The starting design was an 88-residue helical minibinder set against the ribosomal maturation protein DarP from Ectopseudomonas mendocina.

Target sequence: MSDSYDDFSLEKSKSQVKRELHALQDLGERLTTLKADLLAKLPLTDALRRALAEAPKHTANAARKRHIQFIGKLMREQDIEAILALIDQVDSSTREYNERFHALERWRDRLIGEGDSALEGFVELYPDADRQHLRGLIRHAQHEAAHNKPPAAARKVFKYIRELDEIQRGLR

Starting binder sequence: SELEALIEDLIRRLRRARAEGDTERAQNLFRRVLILTFRNLGELDPEKAERYARILREIAEADPAFASIREGVRGLEEELEAARRARR

A model of the two together, with the target as the first chain:
Amino acid sequence: MSDSYDDFSLEKSKSQVKRELHALQDLGERLTTLKADLLAKLPLTDALRRALAEAPKHTANAARKRHIQFIGKLMREQDIEAILALIDQVDSSTREYNERFHALERWRDRLIGEGDSALEGFVELYPDADRQHLRGLIRHAQHEAAHNKPPAAARKVFKYIRELDEIQRGLR
Amino acid sequence: SELEALIEDLIRRLRRARAEGDTERAQNLFRRVLILTFRNLGELDPEKAERYARILREIAEADPAFASIREGVRGLEEELEAARRARR
């Protein structure tokens, strides 16, 4: 009777471990492909960090599969939600940053190409902008473009509007 | 509960990322839903946990980008079945 219960419990426990392991192996494999900058920010145990650093040494398919299984076992001891939440947050911040960067590039081009009409639209979104300063930069950039000079003033336009955007959004 | 609200928000964000074609973000959100549900079955409303698993299964079957994660979904489904038997 008691031996049967113990055997049955062990089978259920093995089945539970196996059922979870594949999800953890998938995440662990994902971690082996992350850039070092992101990996350094994650709250990983020393054992997992060493296992992830070892992963490139296993170039044969069978050896890599065994190493991913080992990583998957180490994943059980990690703060999985903290890892996943940080990955999601960094991915969202990077995507948002790129979208903003491209929007500012479009504003720079419109300001230089359209002049005062674009400036009116820009100031509506960035009311703290120094109109006189920005108009001066725009005119200088237009002069450089008309004379086929290096676009130094265009870079100053972008730098200034980017600083305005960072101040306005960073207060949040 | 707070956990259920989090998972349901993650599911909304998962669907949005898929609709936008943001495959890597969608895969990360999928993993997040899968593992949160799996590890917290004892806290979750059983009917909601079953629903979360069905949503993940539907996505994994419909979208080849999630083929590598299907085995994890199968593991969750088996754990839910084991939990149903234990409640009987």

All structures and binding effects described here were computed, not measured.

The binder laid its second helix across a helical face of the target. Binder residues L34, I35 and F38 rested on target A23, I80 and the R19 and E20 pair, respectively, while binder E24, R31, R32 and R39 formed salt bridges around them. On one flank, the first helix and the following loop reached target D88 and R95. On the other, the fourth helix met target Q16, R19 and H22. Each design was built on the best one so far, called the baseline, and compared with it.

The N28D form of the binder was predicted to grip the target far more tightly than the start. In the second helix, N28 had only leaned on target I87. Aspartate, nearly the same shape but negatively charged, kept that contact and added a salt bridge to target R30, which apparently outweighed the like charge of target D91 nearby. N28D entered the baseline.

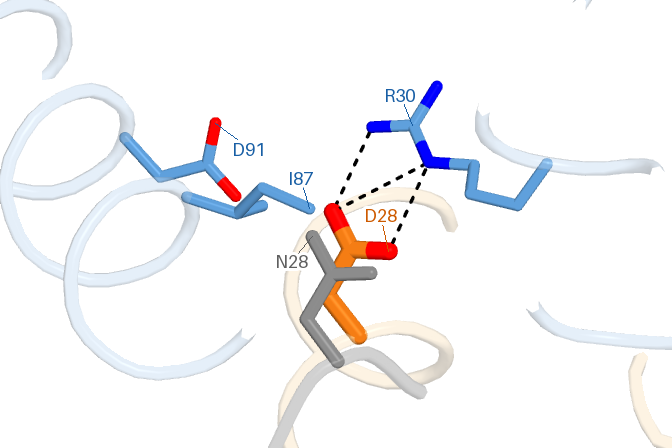
N28D is shown with the old side chain in gray, the new one in orange, and target R30, I87 and D91 in blue. Throughout, dashed lines are the polar contacts of just the one model drawn; a bond that most other predictions lack is treated as absent in the text.

For R32Y with D45P, the model gave slightly improved binding. In the second helix, tyrosine preserved the packing of R32 against target L84 and A85, and lay against target D88 where arginine had formed a salt bridge. Loop position 45 had no lasting target contact in either form. Aromatic packing or a loop stiffened by proline could have supplied the gain, and both substitutions were carried forward.

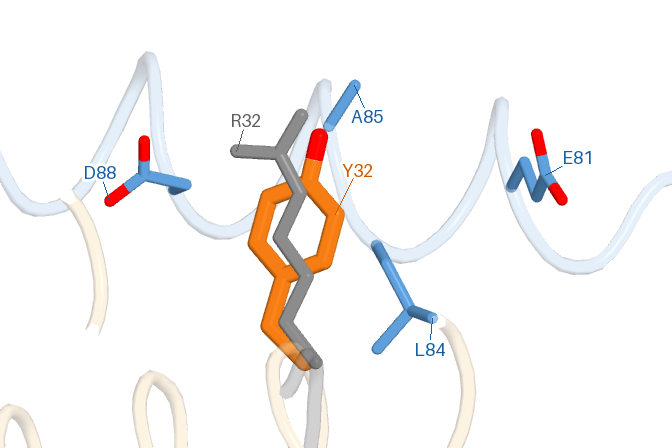
R32Y is shown beside target E81, L84, A85 and D88.

With E20T and I69K in place, the binder was expected to bind far more loosely, and no reliable bound structure emerged. Threonine removed the charge with which binder E20, in the first helix, had paired with target R95. Lysine replaced a loop isoleucine that had rested on target D26. Although lysine might seem a natural partner for aspartate, its own effect could not be separated, and the baseline stood.

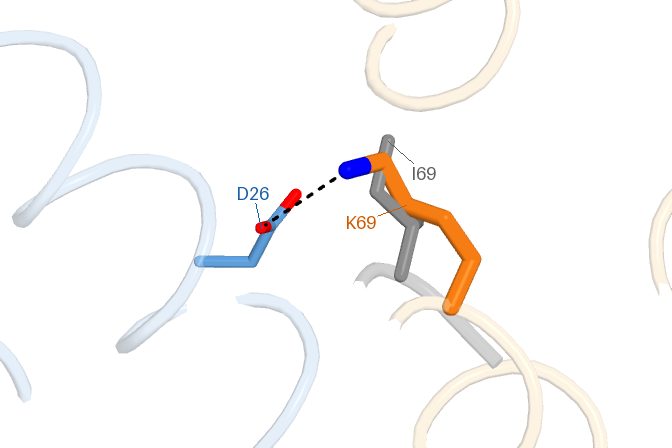
I69K is shown beside target D26.

The variant with R16Y and Y32I was predicted to bind far less avidly than the baseline. Binder R16, in the first helix, had made no consistent contact, whereas Y32 had covered target L84, A85 and D88. A shorter, branched isoleucine may not span that patch, but the model could not place this binder with confidence, and R16Y may also have contributed.

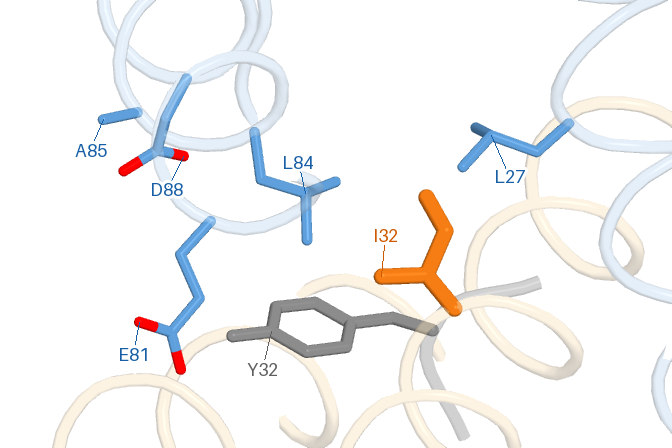
Y32I is shown among target L27, E81, L84, A85 and D88.

The form combining R16Y with I69E had a far weaker computed grip, and its position on the target was uncertain. Glutamate put a negative charge where isoleucine had touched target D26, making repulsion a plausible cause. Because this design shared R16Y with the preceding one, however, that tyrosine could equally have harmed both. Neither pair was kept.

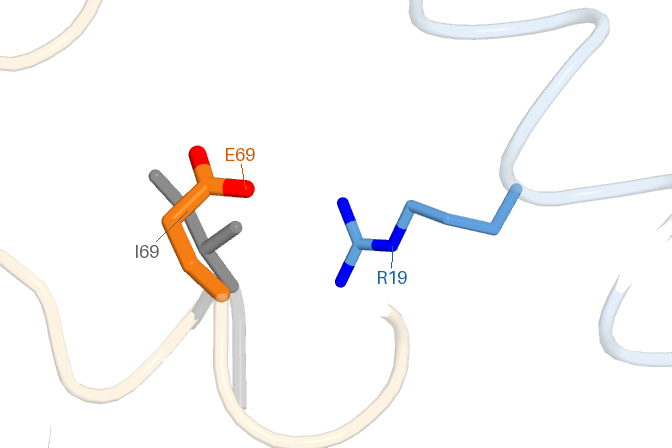
I69E is shown with target R19, with the old binder laid onto the new pose.

Modelling of R31M with F38L, both in the second helix, indicated greatly impaired binding. Methionine still lay against target D26 and L27 but could not reproduce arginine's salt bridge to D26. Leucine kept phenylalanine's contacts with target R19 and E20. The whole binder shifted, drawing its D28 away from target I87. The lost salt bridge seemed the likelier cause, though it was not tested alone.

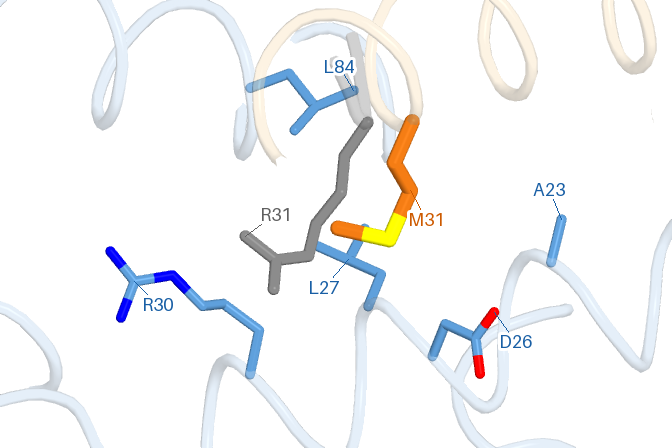
R31M is shown among target A23, D26, L27, R30 and L84.

Once G75Q and E78D were introduced, the binder was predicted to bind far more loosely. Both positions lay in the fourth helix and had only grazed target R19. Glutamine added bulk where glycine had none, and aspartate generally supports a helix less well than glutamate. Without a dependable model of the complex, those faint contacts left the large loss unexplained.

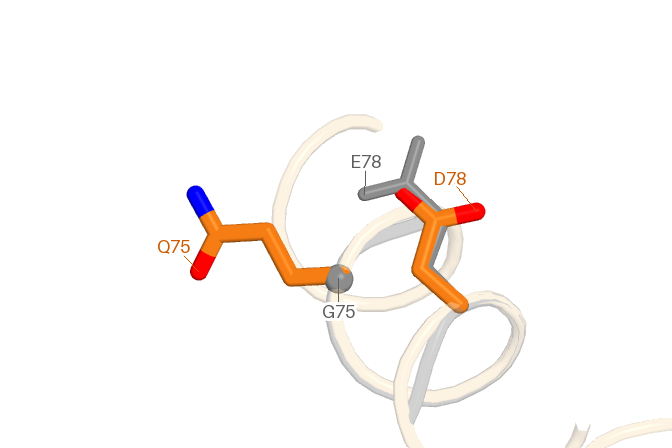
G75Q and E78D are shown with the old binder laid onto the new pose.

The variant carrying R13Y and D22L was expected to bind far less avidly than the baseline, and it yielded no trustworthy placement. Binder R13, in the first helix, had formed a salt bridge with target D88 and a hydrogen bond with target S92, while loop residue D22 had paired with target R95. Removing both charges probably deprived this polar flank of its anchorage.

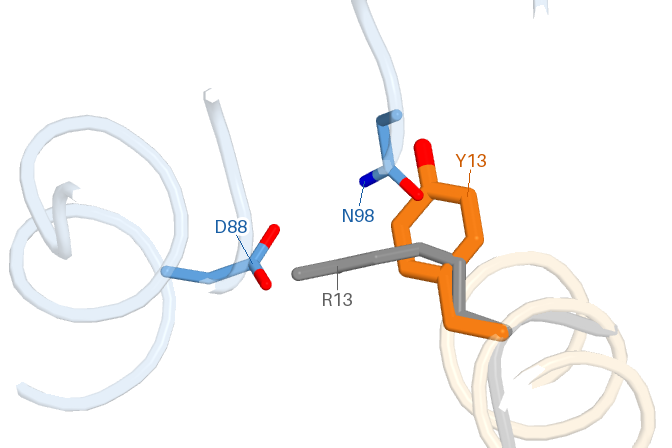
R13Y is shown with target D88 and N98, with the old binder laid onto the new pose.

The form with N40R and E71R was predicted to grip the target more tightly. In the second helix, N40 had scarcely reached target E81, and the longer, positive arginine formed a salt bridge with it. In the fourth helix, position 71 lay against target H22 before and after its charge was reversed. Added positive charge may have suited this largely acidic face, and both substitutions joined the baseline.

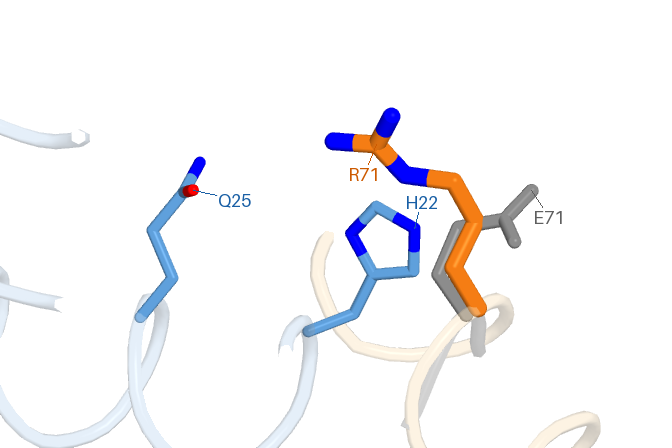
E71R is shown beside target H22 and Q25.

For F38L with I69L, the model gave essentially unaltered binding. Binder F38 had covered target Q16, R19 and E20. The smaller leucine stayed on E20 and made a backbone hydrogen bond to Q16, while binder L69 met target D26 as isoleucine had. The baseline was retained, but the tolerance of F38L here strengthened the suspicion that R31M had caused the earlier loss.

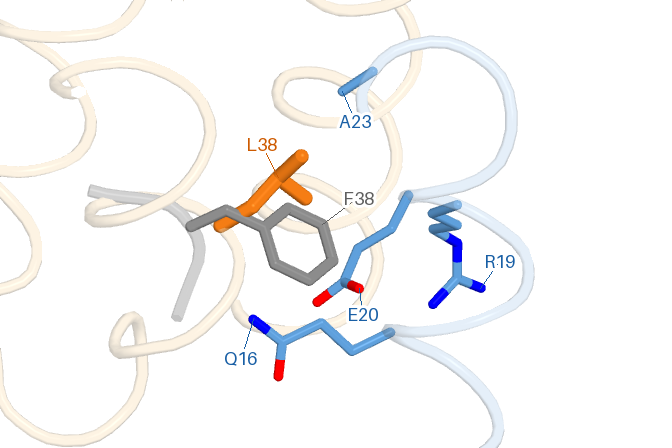
F38L is shown among target Q16, R19, E20 and A23.

With R31V and G75D in place, the binder was expected to bind more loosely. Valine kept the contact with target L27 but gave up the salt bridge to target D26 and the packing against target R30. Aspartate at position 75 gained hydrogen bonds and packing with target R19 and H22. These additions apparently did not repay the losses, which included the contact between binder L34 and target A23.

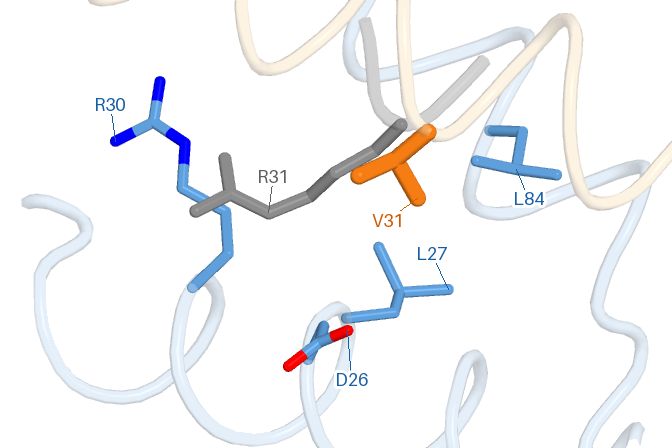
R31V is shown among target D26, L27, R30 and L84.

The variant pairing R31Q with G75D was predicted to bind far less avidly than the baseline, with no convincing bound arrangement. Glutamine lacks arginine's charge and is less hydrophobic than valine, so it may have served neither target D26 nor target L27. Every replacement of binder R31 had now accompanied a loss, although always alongside another substitution.

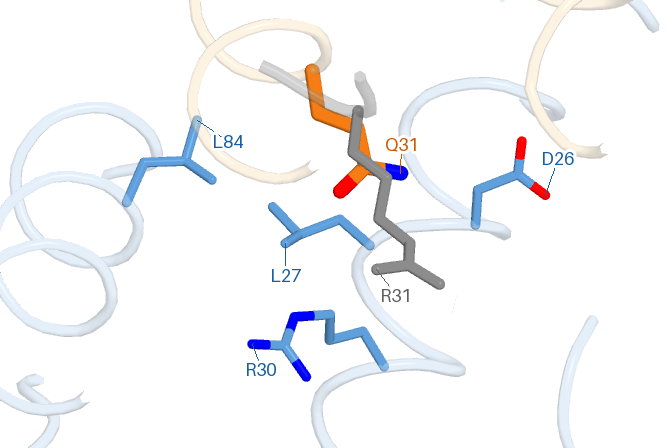
R31Q is shown among target D26, L27, R30 and L84.

The form bearing R13Y and E20W in the first helix had a weaker computed grip. Tyrosine made no stable contact in place of arginine's bonds to target D88 and S92. Tryptophan lay against target R95 and E99, but the salt bridges from binder E20 and D22 to R95 disappeared. Aromatic bulk seemed a poor exchange for charge pairing on this flank.

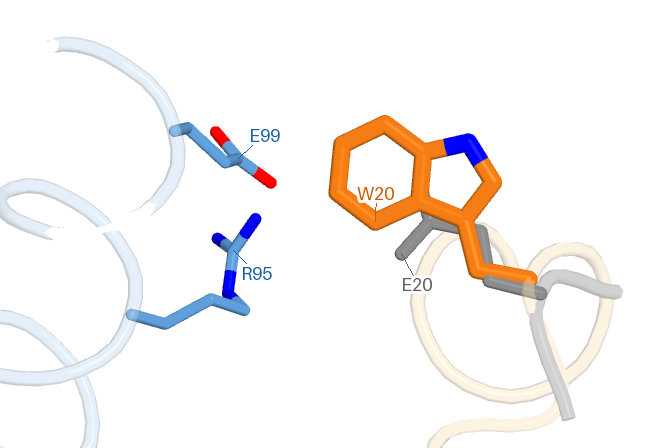
E20W is shown beside target R95 and E99.

Modelling of R25H with A82W indicated slightly impaired binding. In the second helix, R25 had formed a salt bridge with target D91 and a hydrogen bond with target S92, whereas histidine merely rested on target D91 and R95. In the fourth helix, tryptophan reached target K12 and R19, where alanine had only brushed R19. The added packing may have partly offset the lost polar bonds, but the baseline stood.

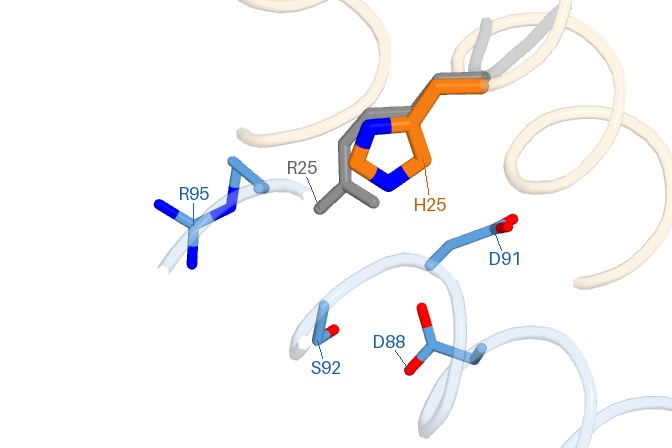
R25H is shown among target D88, D91, S92 and R95.

Once I69L and R71D were introduced, the binder was predicted to bind far more loosely and could not be reliably positioned. The old side chains had touched target D26 and H22, respectively. Since I69L had been tolerated alongside F38L, suspicion fell on the short, negative aspartate at position 71.

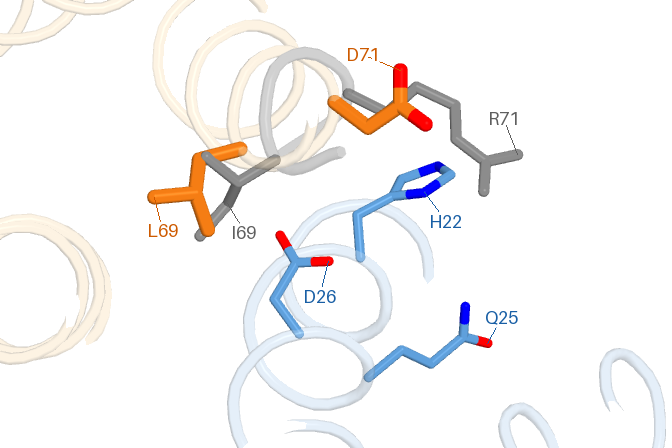
R71D and I69L are shown beside target H22, Q25 and D26.

The R71E variant was expected to bind far less avidly than the baseline, and it gave no credible complex. This lone substitution showed that the baseline's prediction depended on R71, which lay against target H22, so the earlier gain could not be assigned simply to the R40 salt bridge. Yet glutamate had been acceptable here while the binder still carried N40. The contacts did not explain this dependence on context.

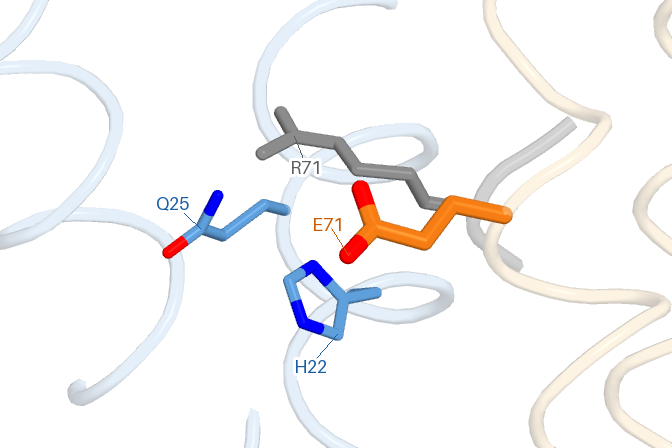
R71E is shown beside target H22 and Q25.

The best design overall therefore carried N28D, R32Y, N40R, D45P and E71R. It was predicted to bind far better than the start, and its interface was modelled with confidence.

Final binder sequence: SELEALIEDLIRRLRRARAEGDTERAQDLFRYVLILTFRRLGELPPEKAERYARILREIAEADPAFASIRRGVRGLEEELEAARRARR

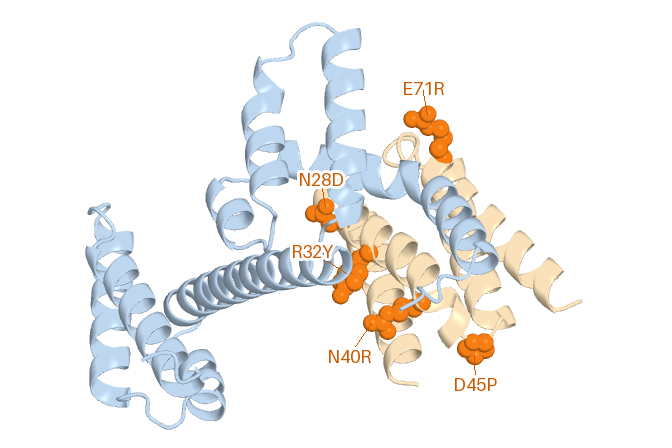
The final complex is shown with the target in pale blue, the binder in pale orange, and the side chains that differ from the start as orange spheres.

Taken together, the predictions favored a second helix with a hydrophobic centre and matched charges around it. At the centre, binder L34 and I35 covered the patch formed by target A23, L27, I80 and L84, with Y32 alongside and either phenylalanine or leucine at position 38. The clearest gain came from aspartate at binder position 28, facing target R30. Arginine was favored at binder positions 13, 25, 31 and 40, opposite target D88, D91, D26 and E81, respectively, and at 71 against target H22. Acidic binder residues 20 and 22 complemented target R95, and binder position 69 accepted isoleucine or leucine.

The predictions argued against an acid at binder position 71 when R40 was present. Less certainly, because the substitutions came in pairs, they also disfavored removing the charge of R31, placing a charge at 69, shortening Y32 to isoleucine, introducing Y16, combining Q75 with D78, and trading the flanking salt bridges for aromatic or other uncharged side chains.